The target is a DSBA-like thioredoxin domain-containing protein from Sphingomonadales.

Target sequence: MMPALPPCCAFHHIVSGNRAMVPTDVPPDQADVAPRKAFSRRDFAVLTGLAGVGWLGSWVLRESAPLAQDMSSNGRAQTAADQRTSRSAGNPDGSVTIVAFNDFLCPICKVTAHVLAAAVKHDGDVRIEYRDLAFFGPMAERAALVGLAMDRQSLYPAYHDRTMAMHIPLNETVLRDIGYDIGADWEQATKDLKDRRQAFLSRLHQDANLAFGLGIRGTPAFLVESLLAIGRKTEDEFLGIFAKARDLARVAK

Starting minibinder: MKFNEEVVKNMSKEKLEKLKEYFEKNPDGGVLDPKLFEELTDEELINAMMHPDEFYKEILKRLK

The two are predicted to dock like this:
Amino acid sequence: MMPALPPCCAFHHIVSGNRAMVPTDVPPDQADVAPRKAFSRRDFAVLTGLAGVGWLGSWVLRESAPLAQDMSSNGRAQTAADQRTSRSAGNPDGSVTIVAFNDFLCPICKVTAHVLAAAVKHDGDVRIEYRDLAFFGPMAERAALVGLAMDRQSLYPAYHDRTMAMHIPLNETVLRDIGYDIGADWEQATKDLKDRRQAFLSRLHQDANLAFGLGIRGTPAFLVESLLAIGRKTEDEFLGIFAKARDLARVAK
Amino acid sequence: MKFNEEVVKNMSKEKLEKLKEYFEKNPDGGVLDPKLFEELTDEELINAMMHPDEFYKEILKRLK
């Protein structure tokens, strides 16, 4: 019996309408704009004169810049952070897990993956768990399926790094050549892609459903323990989110 | 996604010269240059990587 078709078809519509820069679904953009605009000479004078202590106290009591939304009330966030797979990198025993939702065709994902790798290396105590999405359409789905085939040969981290380092566009020839370059048995990968197709699609469906349940509408997205961060991040922003996740865990004990 | 030529028109000449050199060294695509591409905004990245031929043509128009 075929499993029910996953929301992956709906994600194709989301990708065409929700490029990685769909900021209306992500609150971090509001914080970046408000402080700088709020400090015009006229705005500062008004705020200081009316309720400066109260307003400034509220502003000061805001946690760090809204780089991430706390998802601790969402059971899917805890399940995702706890799930360990072979599609992982960084420190396998890291005190912080970052679940990276990427699309192999997403230009912003490719640049951000390089930055994340640097942040994880700098921190030293972070484990990365990858979830591959197909927002960019059929070739993104194909690249994700090939990733699962590479995982069966213990080559997913090499495949991920090489594919994310490649300039777009990806196609069947590029994916095969990456497979050869990382030492894959491409004949076996082709066989697995045929013979295990339904299992591979089920995994992509599970990862897409997790993303949807977390409110993810575009890539890249990152779940750092219970903190959901949407879109491009700098190295310092990643390091700040890792520190906040540790602080929240320390307080929650 | 459609190419947006206004993105190229709003870029600095310095960025355009760097991207011109990158595309000329990599006419069929290649390895991402992380230092160069990290300097680009999200819109610049999307247009450069999703529409490289149109992007390059617009660079040439801007630089003459």

Every structure and binding outcome here comes from computational prediction, not measurement.

## Mutant 1: E38L

In terms of predicted binding, E38L is an improvement over the starting design, our first parent. In binder helix 3, E38 lies against target V111 and V115, and its backbone hydrogen-bonds to target R232. Leucine keeps all of this, probably suiting the valines better because it covers them without bringing a charge along. Binder P52 also gains contact with target P169. E38L is carried forward.

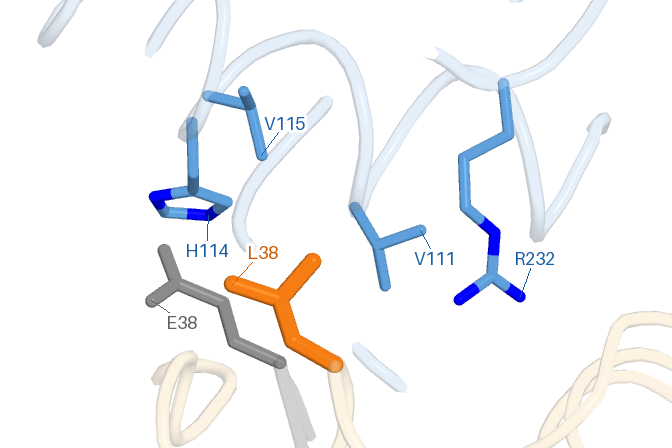
E38L beside target V111, H114, V115 and R232, with the old side chain gray, the new one orange and target residues blue. Here and below, any dashes link polar atoms that lie close in one sampled model; some don't hold up in repeat predictions, and the text doesn't count them.

## Mutant 2: G30P and L40A

It seems from the prediction that the G30P/L40A mutant binds far less strongly than the parent. Both loop residues use their backbones in the parent, G30 hydrogen-bonding to target H167 and L40 to target R232. The mutant has no reliable placement on the target. Proline's restricted backbone may distort the loop, but either substitution could be responsible, and neither is kept.

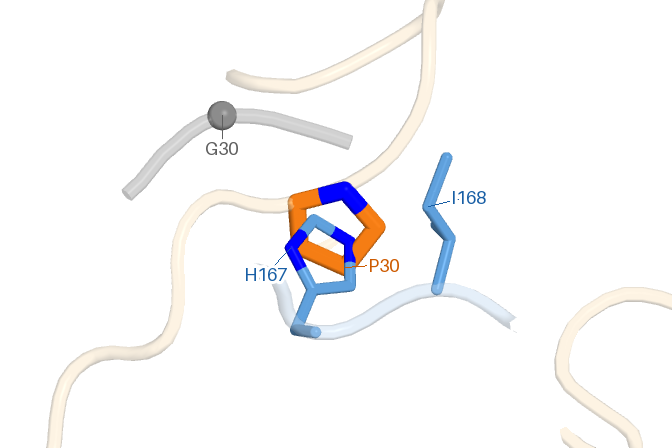
G30P laid onto the parent's pose, near target H167 and I168.

## Mutant 3: V31E and M49L

Against the parent, the computed binding outcome for V31E with M49L is a gain. Loop residue V31 only grazes target A165, whereas glutamate forms a salt bridge with target R162. In helix 4, L49 keeps methionine's contacts with target P107 and H167 but loses K110. Binder L32 picks up target K110, M166 and H167, while binder P52 leaves target P169. The salt bridge is a tempting explanation, though the substitutions arrive together. Both join the parent.

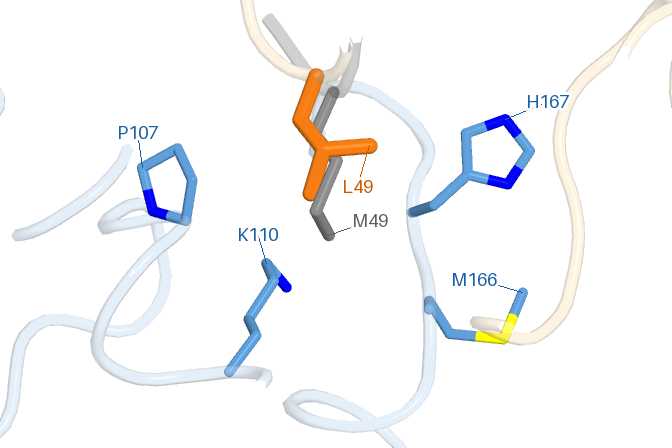
M49L with target P107, K110, M166 and H167.

## Mutant 4: E31L

For modelled binding, E31L is a step backward from the parent. The salt bridge to target R162 disappears, leucine settles against target A165, and the binder shifts. A small hydrophobic contact apparently does not repay the lost charge pairing, so E31 stays.

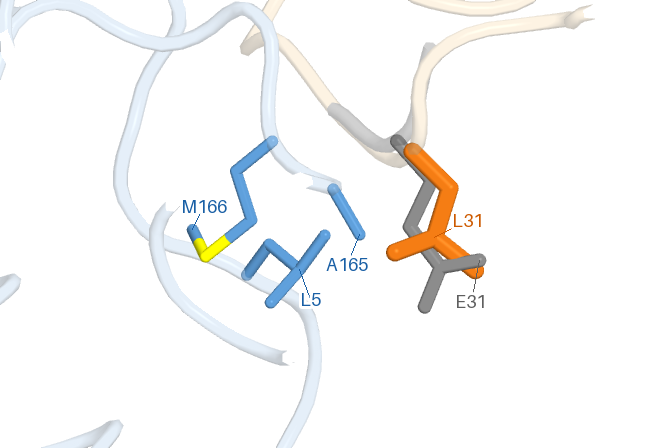
E31L near target L5, A165 and M166, with the parent laid onto the new pose.

## Mutant 5: P34S

The P34S mutant is predicted to bind less strongly than the parent. In helix 3, P34 rests on target H114. Serine keeps that contact and adds a hydrogen bond to the histidine, so the contacts alone don't explain the loss. Proline's rigidity may help shape this part of the binder, and the parent retains it.

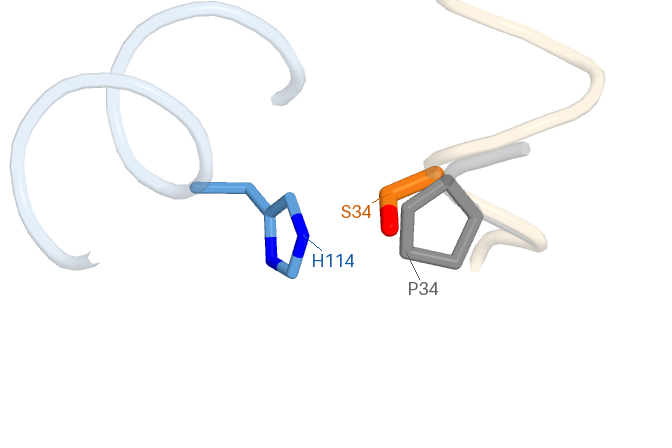
P34S next to target H114.

## Mutant 6: F37Y and L49F

Relative to the parent, the predicted result for F37Y with L49F is a large loss. F37, in helix 3, only brushes target V111, H167 and R232, while tyrosine sits against V111. F49 keeps target H167 but gives up P107. The binder moves, and its L32 loses target K110 and A165, including the backbone hydrogen bond to A165. Extra bulk at either position may be levering that loop away. Both substitutions are dropped.

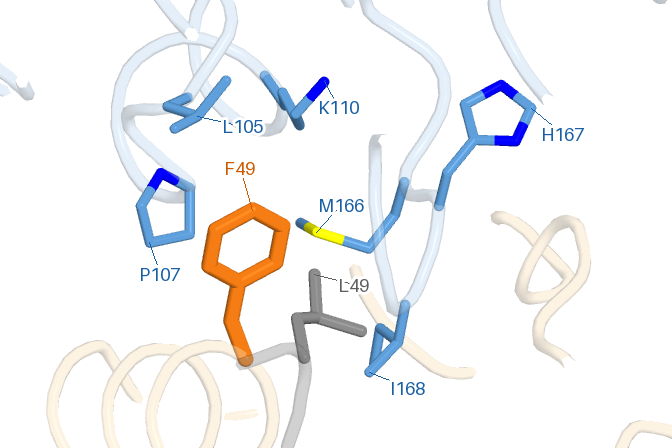
L49F among target L105, P107, K110, M166, H167 and I168.

## Mutant 7: L32P

In terms of expected binding, L32P is a long step backward from the parent. L32 nestles among target K110, A165, M166 and H167 and pairs backbone to backbone with A165. Proline, which has no amide hydrogen and little reach, retains only packing against A165. As the binder shifts, the backbone hydrogen bonds from its G30 to the target H167 backbone and from its L38 to target R232 also vanish, suggesting that this loop positions much of the interface. The parent is unchanged.

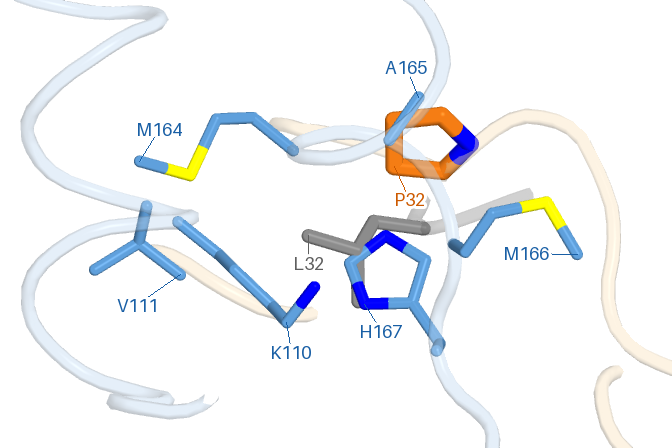
L32P with target K110, V111 and M164 through H167.

## Mutant 8: G30V and L45R

The G30V/L45R mutant seems, as modelled, to bind far more weakly than the parent. G30 pairs with the backbone of target H167, and L45 in helix 4 covers target I108 and V111. No dependable complex emerges for the mutant. Valine could strain a loop suited to glycine, and arginine would put a charge on a hydrophobic patch, but their effects can't be separated. Neither goes forward.

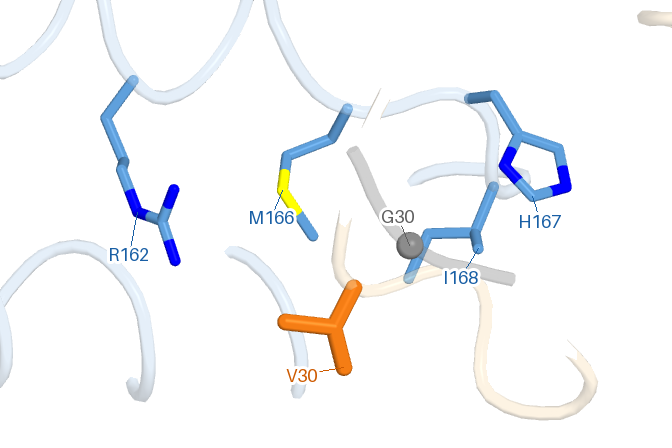
G30V laid onto the parent's pose, near target R162, M166, H167 and I168.

## Mutant 9: E31F

Compared with the parent, the computed outcome for E31F is a loss. In a shifted pose, phenylalanine touches target P7, A165 and M166, but it cannot pair with R162. As with leucine here, hydrophobic packing appears to be worth less than the salt bridge. E31 stays.

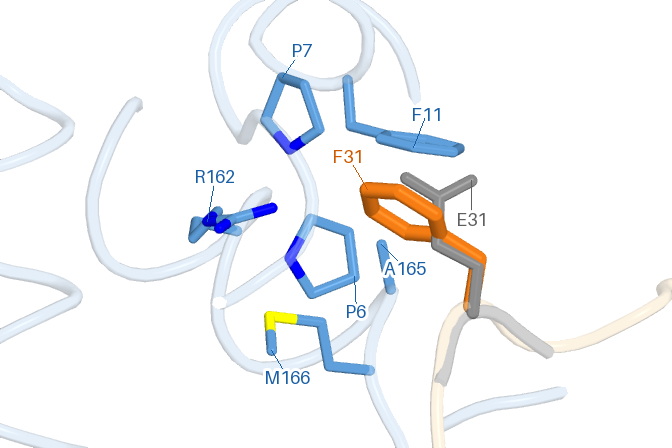
E31F near target P7, R162, A165 and M166, with the parent laid onto the new pose.

## Mutant 10: D28Y

For predicted binding, D28Y is neither a gain nor a loss relative to the parent. The pose changes, but this loop position only skims target I168 with either side chain. It is probably too peripheral for the swap to matter, and D28 is retained.

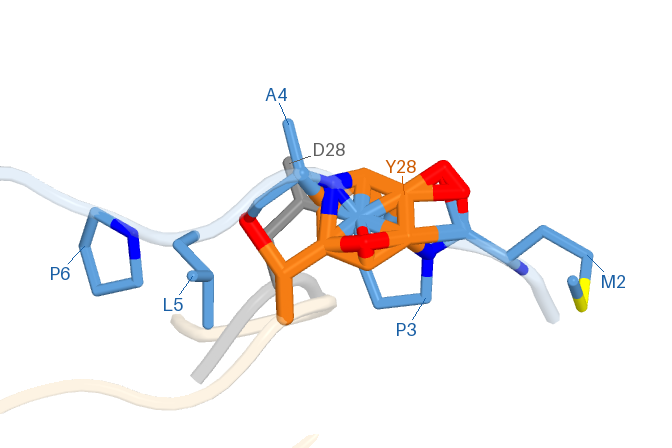
D28Y near target M2 through P6, with the parent laid onto the new pose.

## Mutant 11: D42M

The D42M mutant is expected to bind far less strongly than the parent. In helix 4, D42 lies against target I108 and forms a salt bridge with target R232. Methionine could offer packing but no charge, and the binder can no longer be placed with any certainty. Since R232 also bonds to the binder backbone, the aspartate may hold it in position for those interactions. D42 stays.

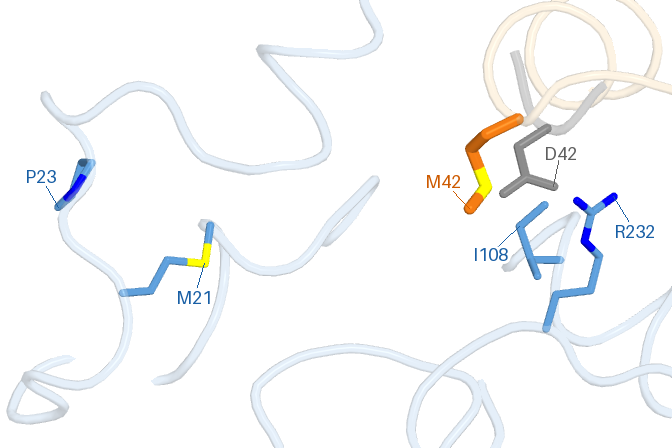
D42M with target M21, P23, I108 and R232.

## Mutant 12: L32F and L49M

With the parent as the reference, the modelled outcome for L32F with L49M is a gain. F32 preserves the backbone bond to target A165 and the packing against K110 and A165, while trading M166 and H167 for V111 and H114. M49, the starting residue, touches target P107 and H167 just as leucine does. Binder E31 adds target A165, and binder P52 regains target P169. The ring plausibly covers the target helix better, though methionine may contribute too. Both are carried forward.

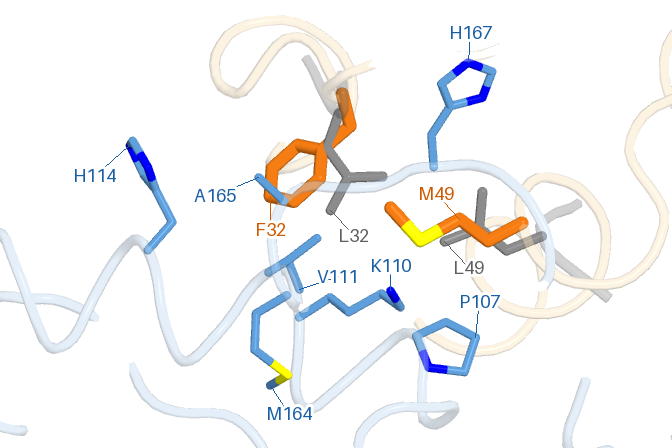
L32F and L49M with target P107, K110, V111, H114, A165 and H167.

## Mutant 13: Y22F

In terms of computed binding, Y22F is an improvement over the parent. This helix 2 ring leans on target H167 with or without its hydroxyl. The binder shifts, and its G30 loses a hydrogen bond to H167 while keeping the backbone-to-backbone pairing. The contacts don't account for the gain, although the hydroxyl may be costly to bury. This mutant becomes the parent.

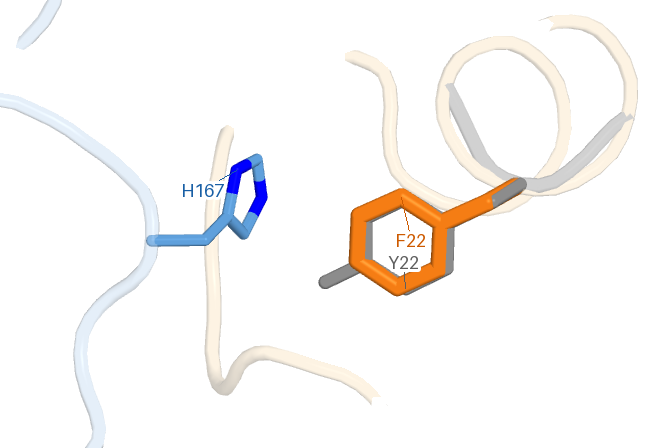
Y22F beside target H167, with the previous parent laid onto the new pose.

## Mutant 14: L38E

It seems from the modelling that the L38E mutant binds far less strongly than the parent. Restoring glutamate keeps the contact with target V115 and the backbone bond to R232, but loses V111. The binder also moves, and its F37 comes off target H167. Together with the first mutant, this argues for a nonpolar side chain over the valines, and L38 stays.

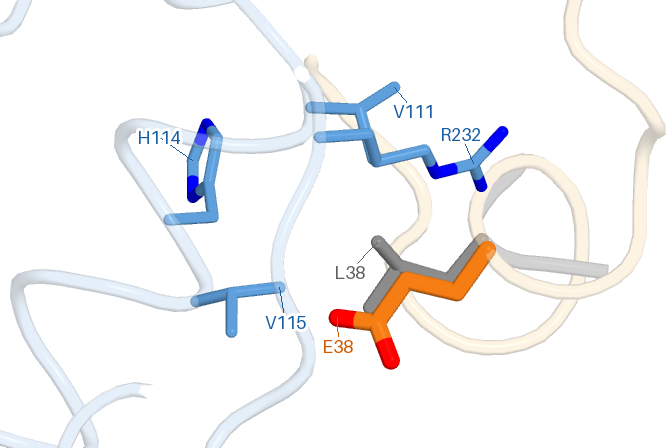
L38E with target V111, H114, V115 and R232.

## Mutant 15: L40W

Set against the parent, the predicted outcome for L40W is a large loss. The backbone bond to target R232 survives, and the changes show up elsewhere. In the shifted complex, binder K35 reaches target H114, but binder F23 loses target H167 and binder F32 loses target K110 and V111. The bulky indole may disturb the binder's own packing. L40 is retained.

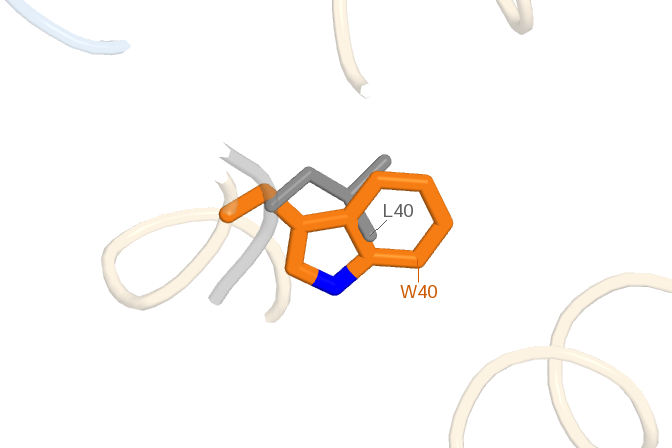
L40W with the parent laid onto the new pose and no target residue close enough to draw.

## Mutant 16: D42L and L45Y

For expected binding, D42L with L45Y is a major step backward from the parent. D42 touches target V26 and I108 and pairs with R232, while L45 covers target I108 and V111. The mutant yields no trustworthy pose. Losing the salt bridge would fit the D42M result, but tyrosine could also crowd the hydrophobic patch. Neither substitution is kept.

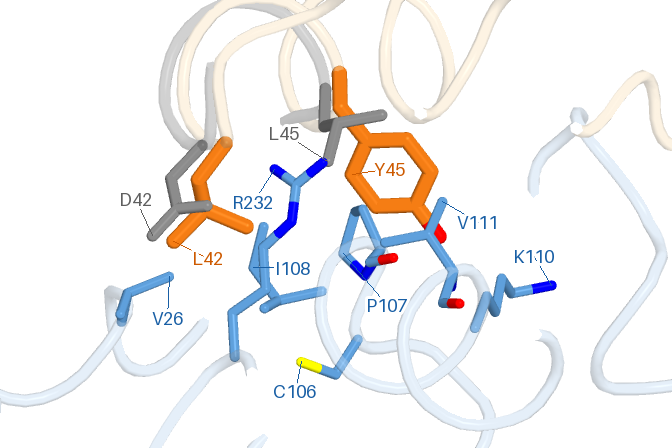
D42L and L45Y laid onto the parent's pose, near target V26, I108, V111 and R232.

## What this target wants

The best design overall is mutant 13, which carries Y22F, V31E, L32F and E38L, with position 49 back at methionine. It is predicted to bind far better than the starting design, and its interface is modelled with confidence.

Final sequence: MKFNEEVVKNMSKEKLEKLKEFFEKNPDGGEFDPKLFLELTDEELINAMMHPDEFYKEILKRLK

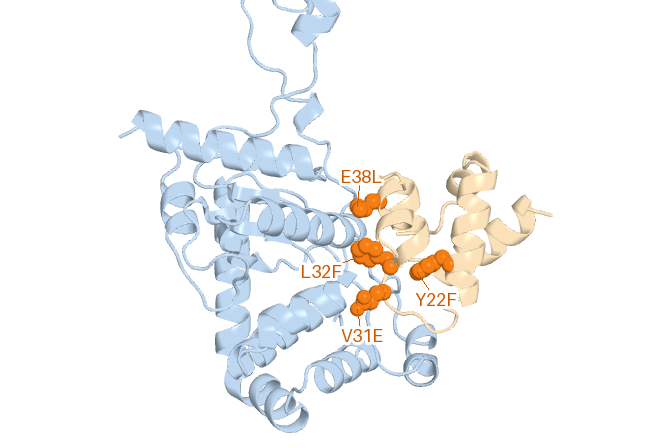
The final complex, with the target pale blue, the binder pale orange and side chains that differ from the start as orange spheres.

The predictions favor hydrophobic cover for the target's helical surface from P107 to V115. On the binder, that means leucine at 38 and 45, proline at 34, and F32 together with M49. Binder M50 adds contact with target P107 and F136, though it is never varied. Binder F22, F23 and F37 gather around target H167, with phenylalanine preferred over tyrosine at 22.

They also favor acidic residues facing the target's arginines, with binder E31 at R162 and especially binder D42 at R232. Backbone hydrogen bonds complete the interface, linking binder G30 and F32 to target H167 and A165, and binder L38 and L40 to target R232.

The changes to avoid, on these predictions, are hydrophobic replacements for either acid, glutamate at 38, proline at 32, serine at 34 and tryptophan at 40. Binder G30 and L45 also look best left alone, as does the combination of F37 with a nonaromatic residue at 49, though that evidence comes only from paired substitutions.